Side-chain swaps in an antibody Fv against ribosomal protein uL23

The target was bacterial uL23, a protein of the large ribosomal subunit: MKDPRDIIIAPHISERSMMDMEEKGWYTFKVALKSNKTEIKSAIEEIFDVAVEKVTTNRMPGKKRRMGHTQGRTPKWKKARVKLAEGDRIEIFEGV

The starting binder was an antibody Fv with these heavy-chain and light-chain variable domains: VH: QVQLVQSGAEVKKPGASVKVSCRASGYIFTYFAISWVRQAPGQGLEWMGWINPKSGETDYSQKLQGRVTMTTDTSTNTVYMELRTLQSDDTAVYYCARTRLLKYGGHYVLRISVWGQGTTVTVSS VL: DVVMTQSPLSLPVTLGQPASISCRSSQSDPQNKGNSGLNWFQQGPGQSPRRLIYKTSYRSSGVPDRFSGSGSGTDFTLKISRVEAEDVGVYYCMQGVNGLATFGGGTKVEIK

Modelled complex:
Amino acid sequence: MKDPRDIIIAPHISERSMMDMEEKGWYTFKVALKSNKTEIKSAIEEIFDVAVEKVTTNRMPGKKRRMGHTQGRTPKWKKARVKLAEGDRIEIFEGV
Amino acid sequence: QVQLVQSGAEVKKPGASVKVSCRASGYIFTYFAISWVRQAPGQGLEWMGWINPKSGETDYSQKLQGRVTMTTDTSTNTVYMELRTLQSDDTAVYYCARTRLLKYGGHYVLRISVWGQGTTVTVSS
Amino acid sequence: DVVMTQSPLSLPVTLGQPASISCRSSQSDPQNKGNSGLNWFQQGPGQSPRRLIYKTSYRSSGVPDRFSGSGSGTDFTLKISRVEAEDVGVYYCMQGVNGLATFGGGTKVEIK
């Protein structure tokens, strides 16, 4: 079984993700590109000891970058949104 | 993976003290408390208390209050449990366990998830 | 003070048959909105405990779906839909309220 820390890379903090957390109880993470919803659910549940009811994922394009004459992109990444069961929360997001 | 690894077995005489270590990995150490739970031979599980490594806050079972001290070392992600004035009925396997604490109103709600492998402490003359 | 009472104390079962373990708490959990709920642990012979169920009905990662938990208020049940040889051991319920963890006395599951 994959190490949960290889699947869940970092919380994703933005104005929208903070609004989703406060209004709807959805938490947003950067996750491994090759992870699936089942792996993400298990990893979040193991790392944070919370019950996950729903997971959605989106692939995100890299951002454009200029390096002299060339234009490149930062790496692609996968965004996961997880809805926790009633009464569960992840304190990292609560303290922001 | 979330893992708790404990120190090795101990043999002690009555009146001595024992200090068991529990090293955590695979999660953010300061986000969870650690409970200690012991199990005498052939008996059930007995909760001893918890420590919150973020705040240093502890809560000990009434039975063990005054004999137990829990401490943490956040630089090594390690919790220590010291039990003093050992008696023969303190012979048990001692487990550390990752504990989620949630404060609701004026009370803590807790649940235990991952357990260490256990540390056998034998108290004999 | 919470008292957790498990029944039965010993549960001999036949492979492939269902098993049911009861746990009763002396005190209703006012935070039963999902913050605490009941935990269930399995301790195989010579092993440390492993969590099966938390928040009354949620299976921990890696726990087979033949295990299910239910209940509310003071009455809780762990069910194994089809017992397998690896299910032997002692099962404990636990309630974590008022800053305390209280374990049931255990139910020993054995194959007949």
């Amino acid at each position: 079984m994959k190490d949960p820390r290889d699947i869940i890379i970092a919380p994703h903090i933005s104005e929208r993700s903070m609004m989703d957390m406060e209004e709807k109880g959805w938490y947003t993470f950067k996750v491994a590109l090759k992870s699936n919803k089942t792996e993400i659910k298990s990893a979040i549940e193991e790392i944070f000891d919370v019950a996950v009811e729903k997971v959605t994922t989106n692939r995100m394009p890299g951002k454009k970058r200029r390096m002299g004459h060339t234009q490149g992109r930062t790496p692609k990444w996968k965004k996961a949104r997880v809805k926790l069961a009633e009464g569960d929360r992840i304190e990292i997001f609560e303290g922001v | 993976q979330v893992q708790l690894v404990q120190s090795g077995a101990e043999v002690k005489k009555p009146g001595a003290s024992v200090k068991v270590s529990c090293r955590a990995s695979g999660y953010i150490f300061t986000y969870f408390a650690i409970s200690w739970v012991r199990q005498a031979p052939g008996q059930g599980l007995e909760w001893m208390g918890w420590i919150n490594p973020k705040s240093g806050e502890t809560d000990y079972s009434q039975k063990l209050q005054g004999r137990v001290t829990m401490t943490t070392d956040t630089s090594t992600n390690t919790v220590y449990m010291e039990l003093r004035t050992l008696q023969s009925d303190d012979t048990a396997v001692y487990y550390c366990a990752r504990t989620r604490l949630l404060k609701y109103g004026g009370h803590y709600v807790l649940r235990i998830s991952v357990w260490g492998q256990g540390t056998t402490v034998t108290v004999s003359s | 003070d919470v008292v957790m009472t498990q029944s039965p104390l010993s549960l001999p079962v036949t492979l492939g048959q269902p098993a049911s373990i009861s746990c009763r708490s002396s005190q209703s959990d006012p935070q039963n909105k999902g913050n605490s709920g009941l935990n269930w642990f399995q301790q195989g012979p010579g092993q440390s405990p492993r969590r099966l169920i938390y928040k009354t009905s949620y299976r921990s990662s890696g726990v087979p779906d033949r295990f299910s938990g239910s209940g509310s208020g003071t009455d809780f049940t762990l069910k194994i839909s089809r017992v397998e040889a690896e299910d032997v051991g002692v099962y404990y319920c636990m309630q974590g309220v008022n800053g305390l963890a209280t374990f049931g006395g255990g139910t020993k599951v054995e194959i007949k």

The site on the target was rich in acid. One stretch ran from helical Glu45, Glu46, Ile47 and Phe48 into a loop carrying Asp49, Val50 and Ala51. Another ran from Ala85 through Glu86, Gly87, Asp88 and Arg89 to helical Glu91 and Ile92, while Asp3 and Arg5 contributed from near the amino terminus. Numbering is sequential along each chain and follows no antibody scheme. Every structure and every effect on binding described here came from computation, with nothing measured at the bench.

The starting antibody met this site with positive charges, among them heavy-chain Arg98, Arg100 and Arg111 in CDR-H3 and light-chain Arg51 and Lys55, and with several aromatic rings. Each candidate was built on, and compared with, the best design so far, which we will call the reference.

The first candidate combined heavy-chain p.Gly26Phe and p.Phe32Tyr, and predicted affinity fell. Both positions lay in CDR-H1, where Gly26 had grazed target Arg5 and Ile47, and Phe32 had rested against target Phe48 and Asp49. The candidate could not be placed reliably on the target. A ring in place of glycine, or the added hydroxyl, may have crowded the interface, but neither was tested alone.

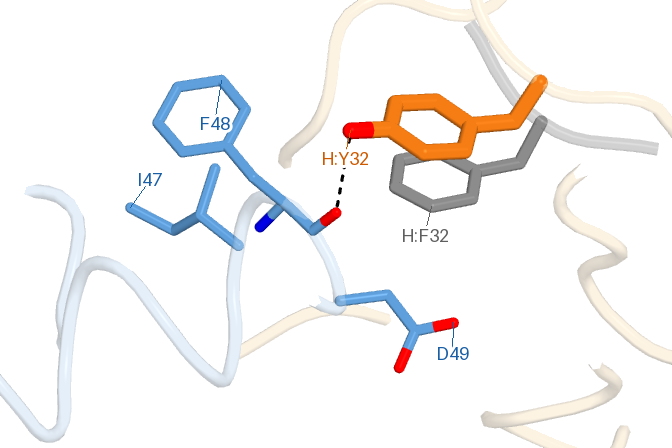
Heavy-chain p.Phe32Tyr is shown with the old side chain in gray, the new one in orange, and target Ile47, Phe48 and Asp49 in blue. Only one of the repeated predictions is pictured each time, with dashes for its possible hydrogen bonds; the text goes by what most predictions agree on, which may be fewer bonds.

With heavy-chain p.Tyr31Ser and light-chain p.Lys55Arg, predicted affinity rose. The small serine in CDR-H1 gave up the tyrosine's contact with target Ile92. In CDR-L2, arginine did what lysine had done, hydrogen bonding to the backbone of target Glu86 while lying against Asp88 and forming a salt bridge with it. A positive charge suited that acidic loop either way, so the contacts did not explain the gain. Both swaps went into the new reference.

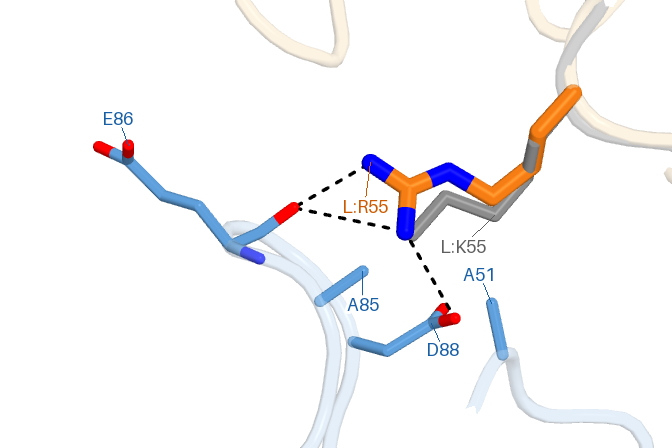
Light-chain p.Lys55Arg is shown with target Ala51, Ala85, Glu86 and Asp88.

Heavy-chain p.Arg98Lys and p.Tyr104Leu, both in CDR-H3, lowered predicted affinity. Lysine kept the hydrogen bonds to the backbone of target Glu46 and Ile47, while leucine lost the tyrosine's faint touch on target Gly87. Elsewhere, heavy-chain Val2 let go of target Glu46, and heavy-chain Arg100 replaced Phe32 against target Asp49. Keeping the charge at position 98 may not have been enough to keep the surrounding fit, although either swap could have been responsible.

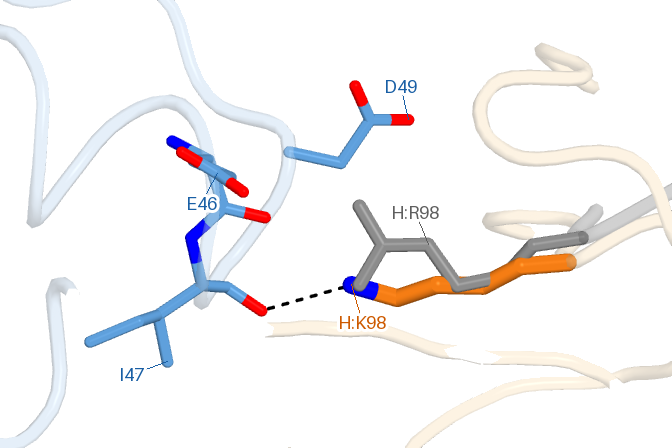
Heavy-chain p.Arg98Lys appears beside target Glu46, Ile47 and Asp49.

Next came heavy-chain p.Ile28Leu with light-chain p.Tyr54Ile, and predicted affinity fell. The leucine in CDR-H1 added only a glancing contact with target Ile92. The framework tyrosine had hydrogen bonded to the backbone of target Val50 and covered both Val50 and Ala51, whereas isoleucine scarcely reached Ala51. Heavy-chain Arg111 also lost its salt bridge to target Asp49. A short, branched side chain was plausibly a poor fit for the space that the tyrosine had spanned.

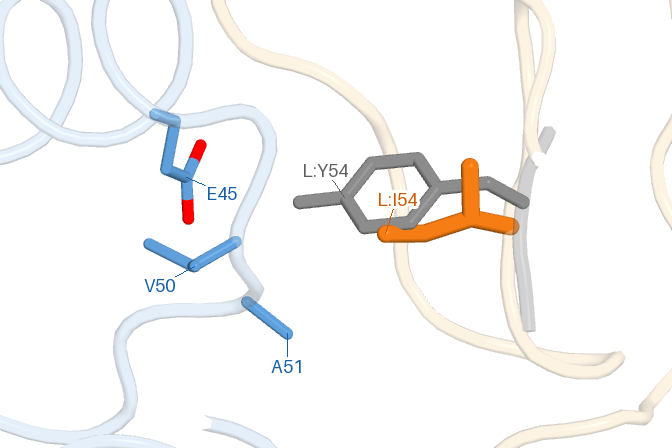
Light-chain p.Tyr54Ile is drawn with target Glu45, Val50 and Ala51.

Heavy-chain p.Gly26Ser, on its own, left predicted affinity about level. Serine offered a hydrogen bond to target Asp3, but light-chain Tyr54 and Arg55 lost close packing with target Val50 and Asp88, respectively. The new bond may have been offset by those losses, or simply worth little in competition with water. The reference kept its glycine.

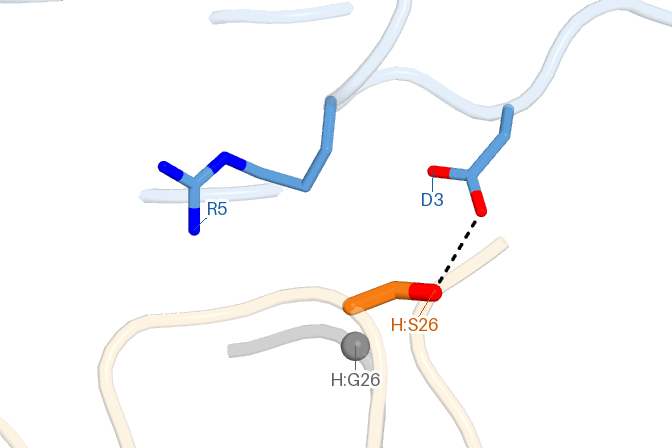
Heavy-chain p.Gly26Ser is shown near target Asp3 and Arg5.

Heavy-chain p.Gly26Arg and p.Arg111Tyr, together with light-chain p.Ser61Met, sent predicted affinity sharply down. Arg111 had formed salt bridges with target Asp49 and Asp88 and a hydrogen bond to the Asp49 backbone; the neutral tyrosine merely brushed Asp49. The new heavy-chain Arg26 pressed against target Arg5, bringing like charges together. Methionine in CDR-L2 did settle against target Ser42 and Glu46, but lost attraction and added repulsion probably outweighed that.

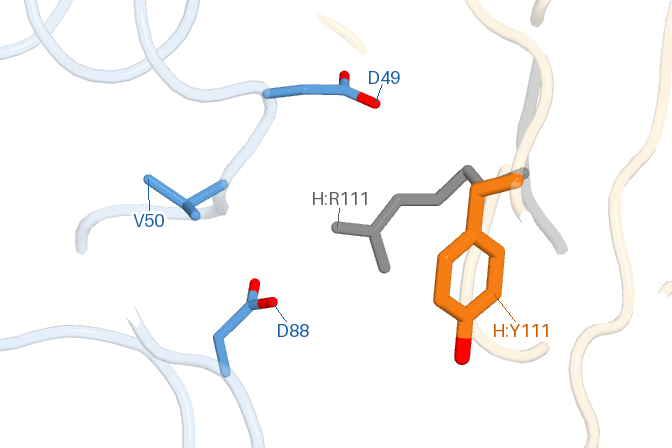
Heavy-chain p.Arg111Tyr appears with target Asp49, Val50 and Asp88.

For heavy-chain p.Tyr27Phe and p.Phe32Ala, predicted affinity dropped. Position 27 skimmed target Ile47 with or without its hydroxyl. Alanine at position 32, however, made no lasting contact where the phenyl ring had lain against target Phe48 and Asp49. The missing ring was therefore the likelier cause.

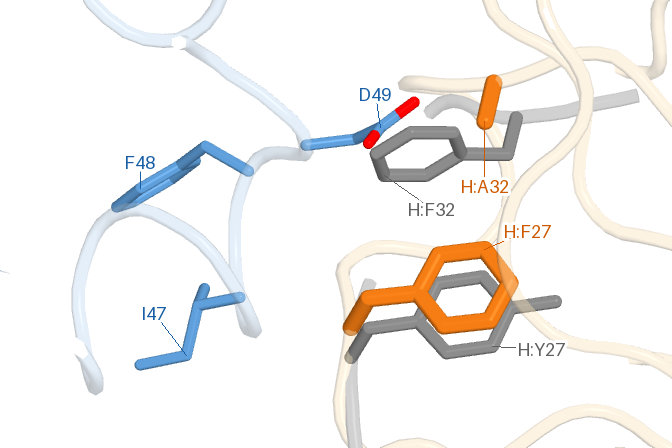
Heavy-chain p.Phe32Ala and p.Tyr27Phe are shown with target Ile47, Phe48 and Asp49.

The single swap light-chain p.Ser61Pro made little difference to predicted affinity. Serine had just reached target Ser42, while the proline ring leaned on target Glu45 and Glu46, and heavy-chain Ile28 picked up target Ile92. Nonpolar contact with two charged residues apparently offered little, and the swap was not carried forward.

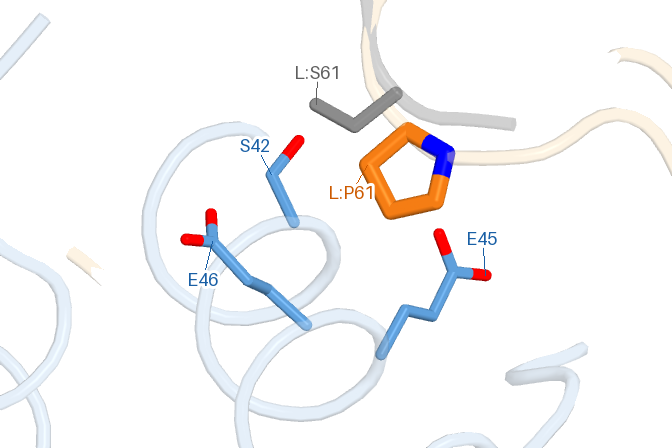
Light-chain p.Ser61Pro is drawn beside target Ser42, Glu45 and Glu46.

A candidate carrying heavy-chain p.Gly26Gln, p.Tyr104Phe and p.Arg111Leu showed a fall in predicted affinity. Glutamine hydrogen bonded to target Asp3, and phenylalanine sat more snugly against target Gly87. Leucine, though, had no charge to offer target Asp49 and Asp88, and it lost the backbone hydrogen bond too. Both candidates lacking Arg111 had now fared worse, which suggested that this arginine mattered, although it was never changed alone.

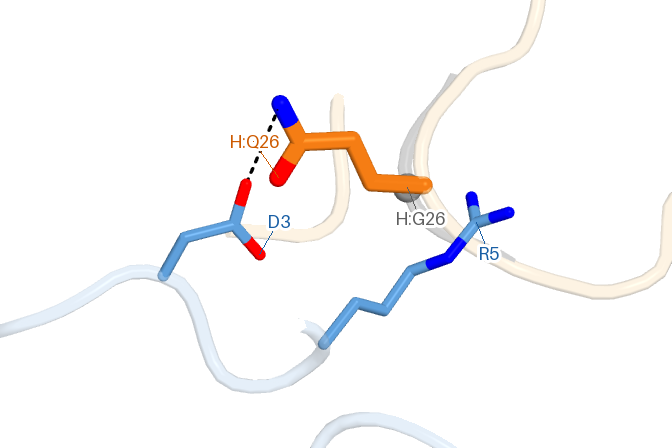
Heavy-chain p.Gly26Gln appears near target Asp3 and Arg5.

When heavy-chain p.Arg98Leu was paired with light-chain p.Tyr58Leu, predicted affinity fell steeply. Arg98 had held the backbone of target Glu46 and Ile47, and Tyr58 in CDR-L2 had covered target Ala51 and Ala85. No dependable bound arrangement emerged, so the explanation rested on chemistry: a leucine side chain could neither donate the arginine's hydrogen bonds nor supply the tyrosine's broad, flat face.

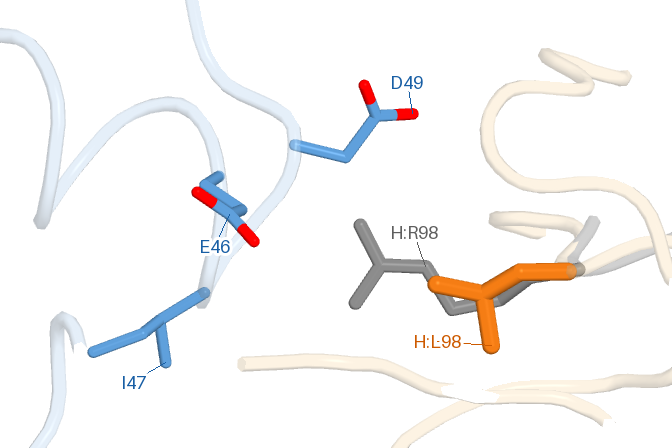
Heavy-chain p.Arg98Leu, superimposed on the earlier design's pose, is shown with target Glu46, Ile47 and Asp49.

Heavy-chain p.Ser31Gly and p.Ser113Val with light-chain p.Tyr58His reduced predicted affinity. Position 31 stayed clear of the target, and valine in CDR-H3 made firmer contact with target Asp49 than serine had. The smaller histidine ring kept target Ala51 but lost Ala85. Heavy-chain Arg100 gained a bond to the backbone of target Phe48, yet heavy-chain Val2 lost target Glu46 and heavy-chain Arg98 lost its bond to target Ile47. The cost may thus have been spread across both chains.

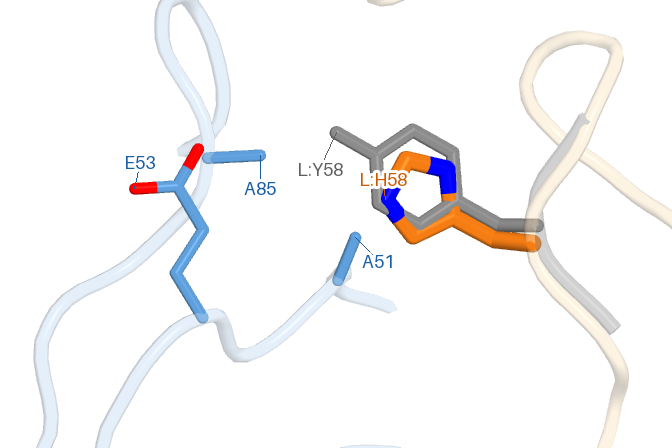
Light-chain p.Tyr58His is drawn with target Ala51, Glu53 and Ala85.

After light-chain p.Lys33Thr, p.Arg55Lys and p.Ser60Thr, predicted affinity was essentially unchanged, and the reference stood. Positions 33 and 60 had no stable contact before or after. The restored Lys55 packed less closely against target Asp88 but kept that salt bridge and the bond to the Glu86 backbone. Either positive residue seemed to serve, which cautioned against crediting the earlier gain to Arg55 alone.

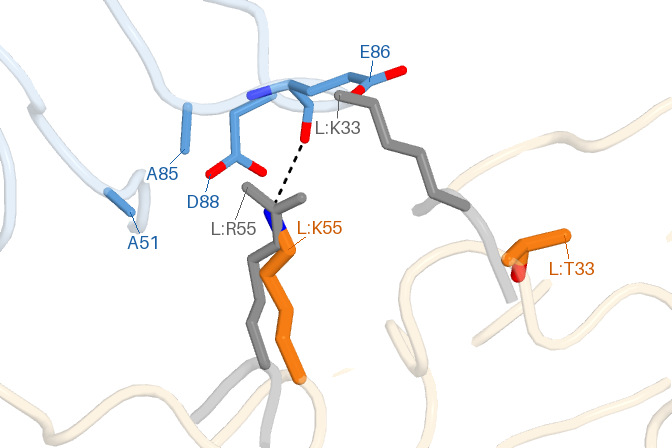
Light-chain p.Arg55Lys and p.Lys33Thr appear with target Ala51, Ala85, Glu86 and Asp88.

Light-chain p.Lys33Tyr and p.Arg55Ile brought predicted affinity down. Position 33 in CDR-L1 again stayed off the target. Isoleucine only grazed target Ala51 and Asp88, forfeiting both the salt bridge and the backbone hydrogen bond. Light-chain Tyr58 found a hydrogen bond to target Glu53, but heavy-chain Arg111 lost its salt bridge to target Asp49. Removing the charge beside the acidic loop was the most plausible cause.

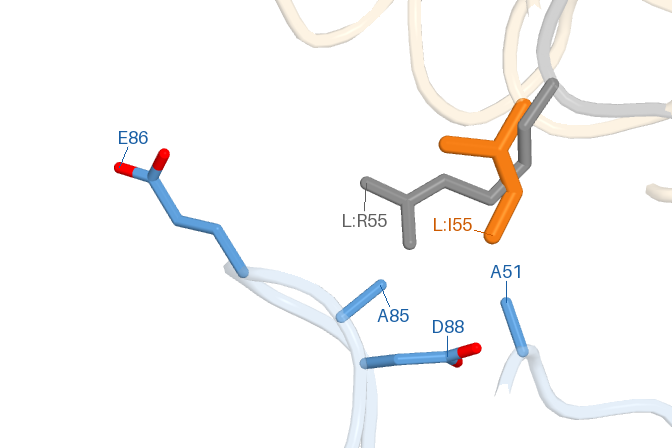
Light-chain p.Arg55Ile is shown among target Ala51, Ala85, Glu86 and Asp88.

Heavy-chain p.Ser113Asn with light-chain p.Arg55Tyr and p.Tyr58Ser produced a large fall in predicted affinity. The modelled complex was too uncertain for new contacts to be read. Ser113 had been only marginally in touch with target Asp49, whereas the light-chain swaps removed a charge facing target Asp88 and a ring covering Ala51 and Ala85. Together they probably undid much of the grip of CDR-L2.

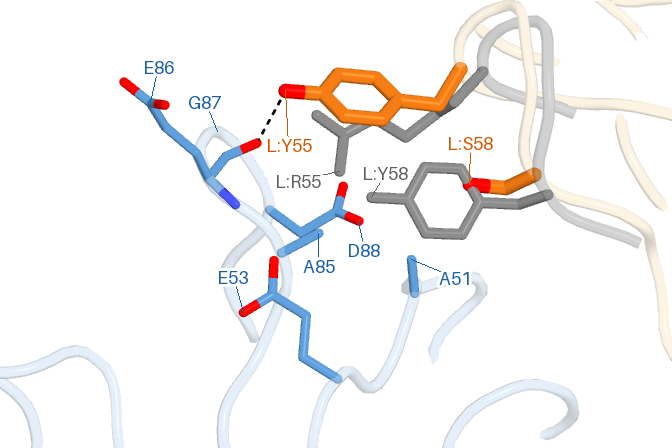
Light-chain p.Arg55Tyr and p.Tyr58Ser are drawn with target Ala51, Glu53 and Ala85 through Asp88.

The single swap heavy-chain p.Lys103Pro raised predicted affinity. Neither residue at this CDR-H3 position held onto the target. Elsewhere, heavy-chain Ile28 settled against target Ile92 and light-chain Ser61 against target Ser42. Heavy-chain Arg111 traded its salt bridge with target Asp49 for packing, and light-chain Arg55 lost packing with target Asp88. Proline may have restricted the loop to a useful shape, but direct contacts could not explain the gain. This candidate became the reference.

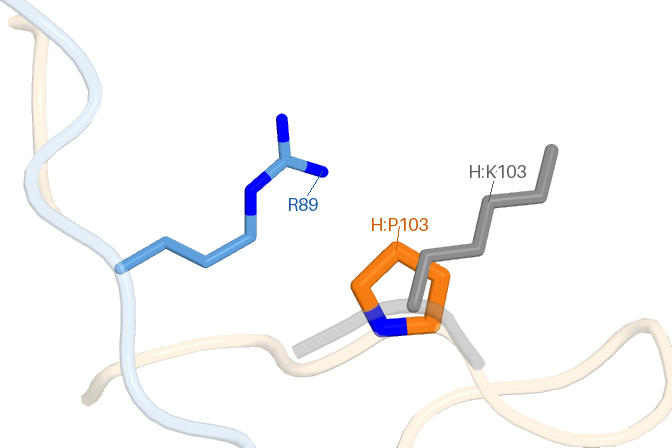
Heavy-chain p.Lys103Pro is shown with target Arg89.

With heavy-chain p.Arg100Lys and light-chain p.Asn35Lys and p.Tyr54Met, predicted affinity rose. In the reference, Arg100 had bonded to the backbone of target Asp49 and Arg89 and formed a salt bridge with Asp88. Lysine instead bonded to the backbone of target Phe48 and Arg89 and lay along Asp49. In CDR-L1, Lys35 reached target Gly87, which the asparagine by then no longer held. Methionine gave up the tyrosine's hydrogen bond but covered target Val50 as well as Ala51, perhaps because it was longer and more flexible than the isoleucine tried earlier.

Beyond the swaps, heavy-chain Lys54 gained a salt bridge to target Glu91, and light-chain Tyr58 gained hydrogen bonds to target Lys41 and Glu45. No one swap could claim the credit, and all three were kept.

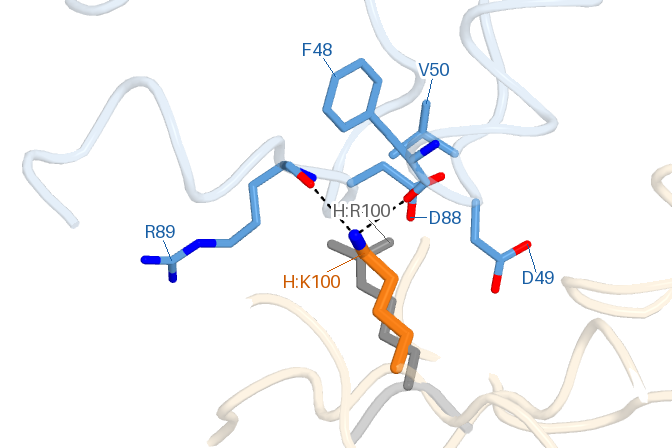
Heavy-chain p.Arg100Lys appears with target Phe48, Asp49, Val50, Asp88 and Arg89.

That candidate was the best overall, with predicted affinity far above the start and an interface modelled with moderate confidence. It carried heavy-chain p.Tyr31Ser, p.Arg100Lys and p.Lys103Pro, and light-chain p.Asn35Lys, p.Tyr54Met and p.Lys55Arg.

Its sequence was: VH: QVQLVQSGAEVKKPGASVKVSCRASGYIFTSFAISWVRQAPGQGLEWMGWINPKSGETDYSQKLQGRVTMTTDTSTNTVYMELRTLQSDDTAVYYCARTKLLPYGGHYVLRISVWGQGTTVTVSS VL: DVVMTQSPLSLPVTLGQPASISCRSSQSDPQNKGKSGLNWFQQGPGQSPRRLIMRTSYRSSGVPDRFSGSGSGTDFTLKISRVEAEDVGVYYCMQGVNGLATFGGGTKVEIK

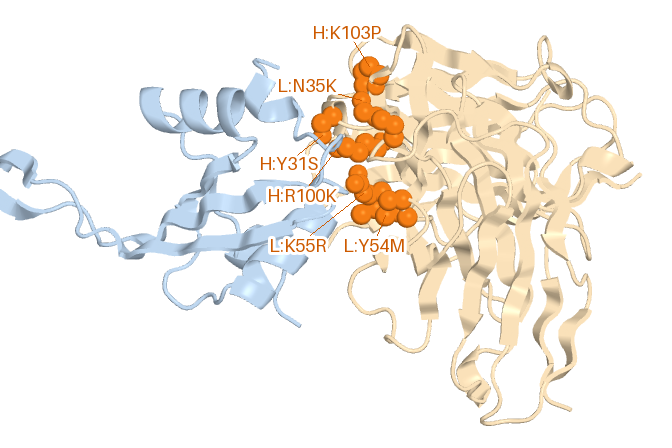
The whole final complex is shown with the target in pale blue, the binder in pale orange, and side chains that differ from the start as orange spheres.

So what did this target want? The predictions favored positive side chains able to reach both its acids and its backbone: arginine at heavy-chain 98 for target Glu46 and Ile47, arginine at heavy-chain 111 and light-chain 51 around target Asp49, and arginine or lysine at heavy-chain 100 and light-chain 55 beside the target's Asp88 loop. Among these charges they favored phenylalanine at heavy-chain 32, tyrosine at light-chain 58, and methionine or tyrosine at light-chain 54, covering target Phe48 through Ala51. They also favored proline at heavy-chain 103, out of direct contact.

The predictions went against candidates that neutralized heavy-chain 98 or 111 or light-chain 55, shrank the rings at heavy-chain 32 or light-chain 58, or put a large residue at heavy-chain 26, especially a positive one beside target Arg5. Those warnings all came from combined swaps. Extra contacts from heavy-chain 26 or light-chain 61, when tried alone, brought no predicted gain, so the priority was to preserve the charged and aromatic side chains around target Asp49, Ala51 and Asp88.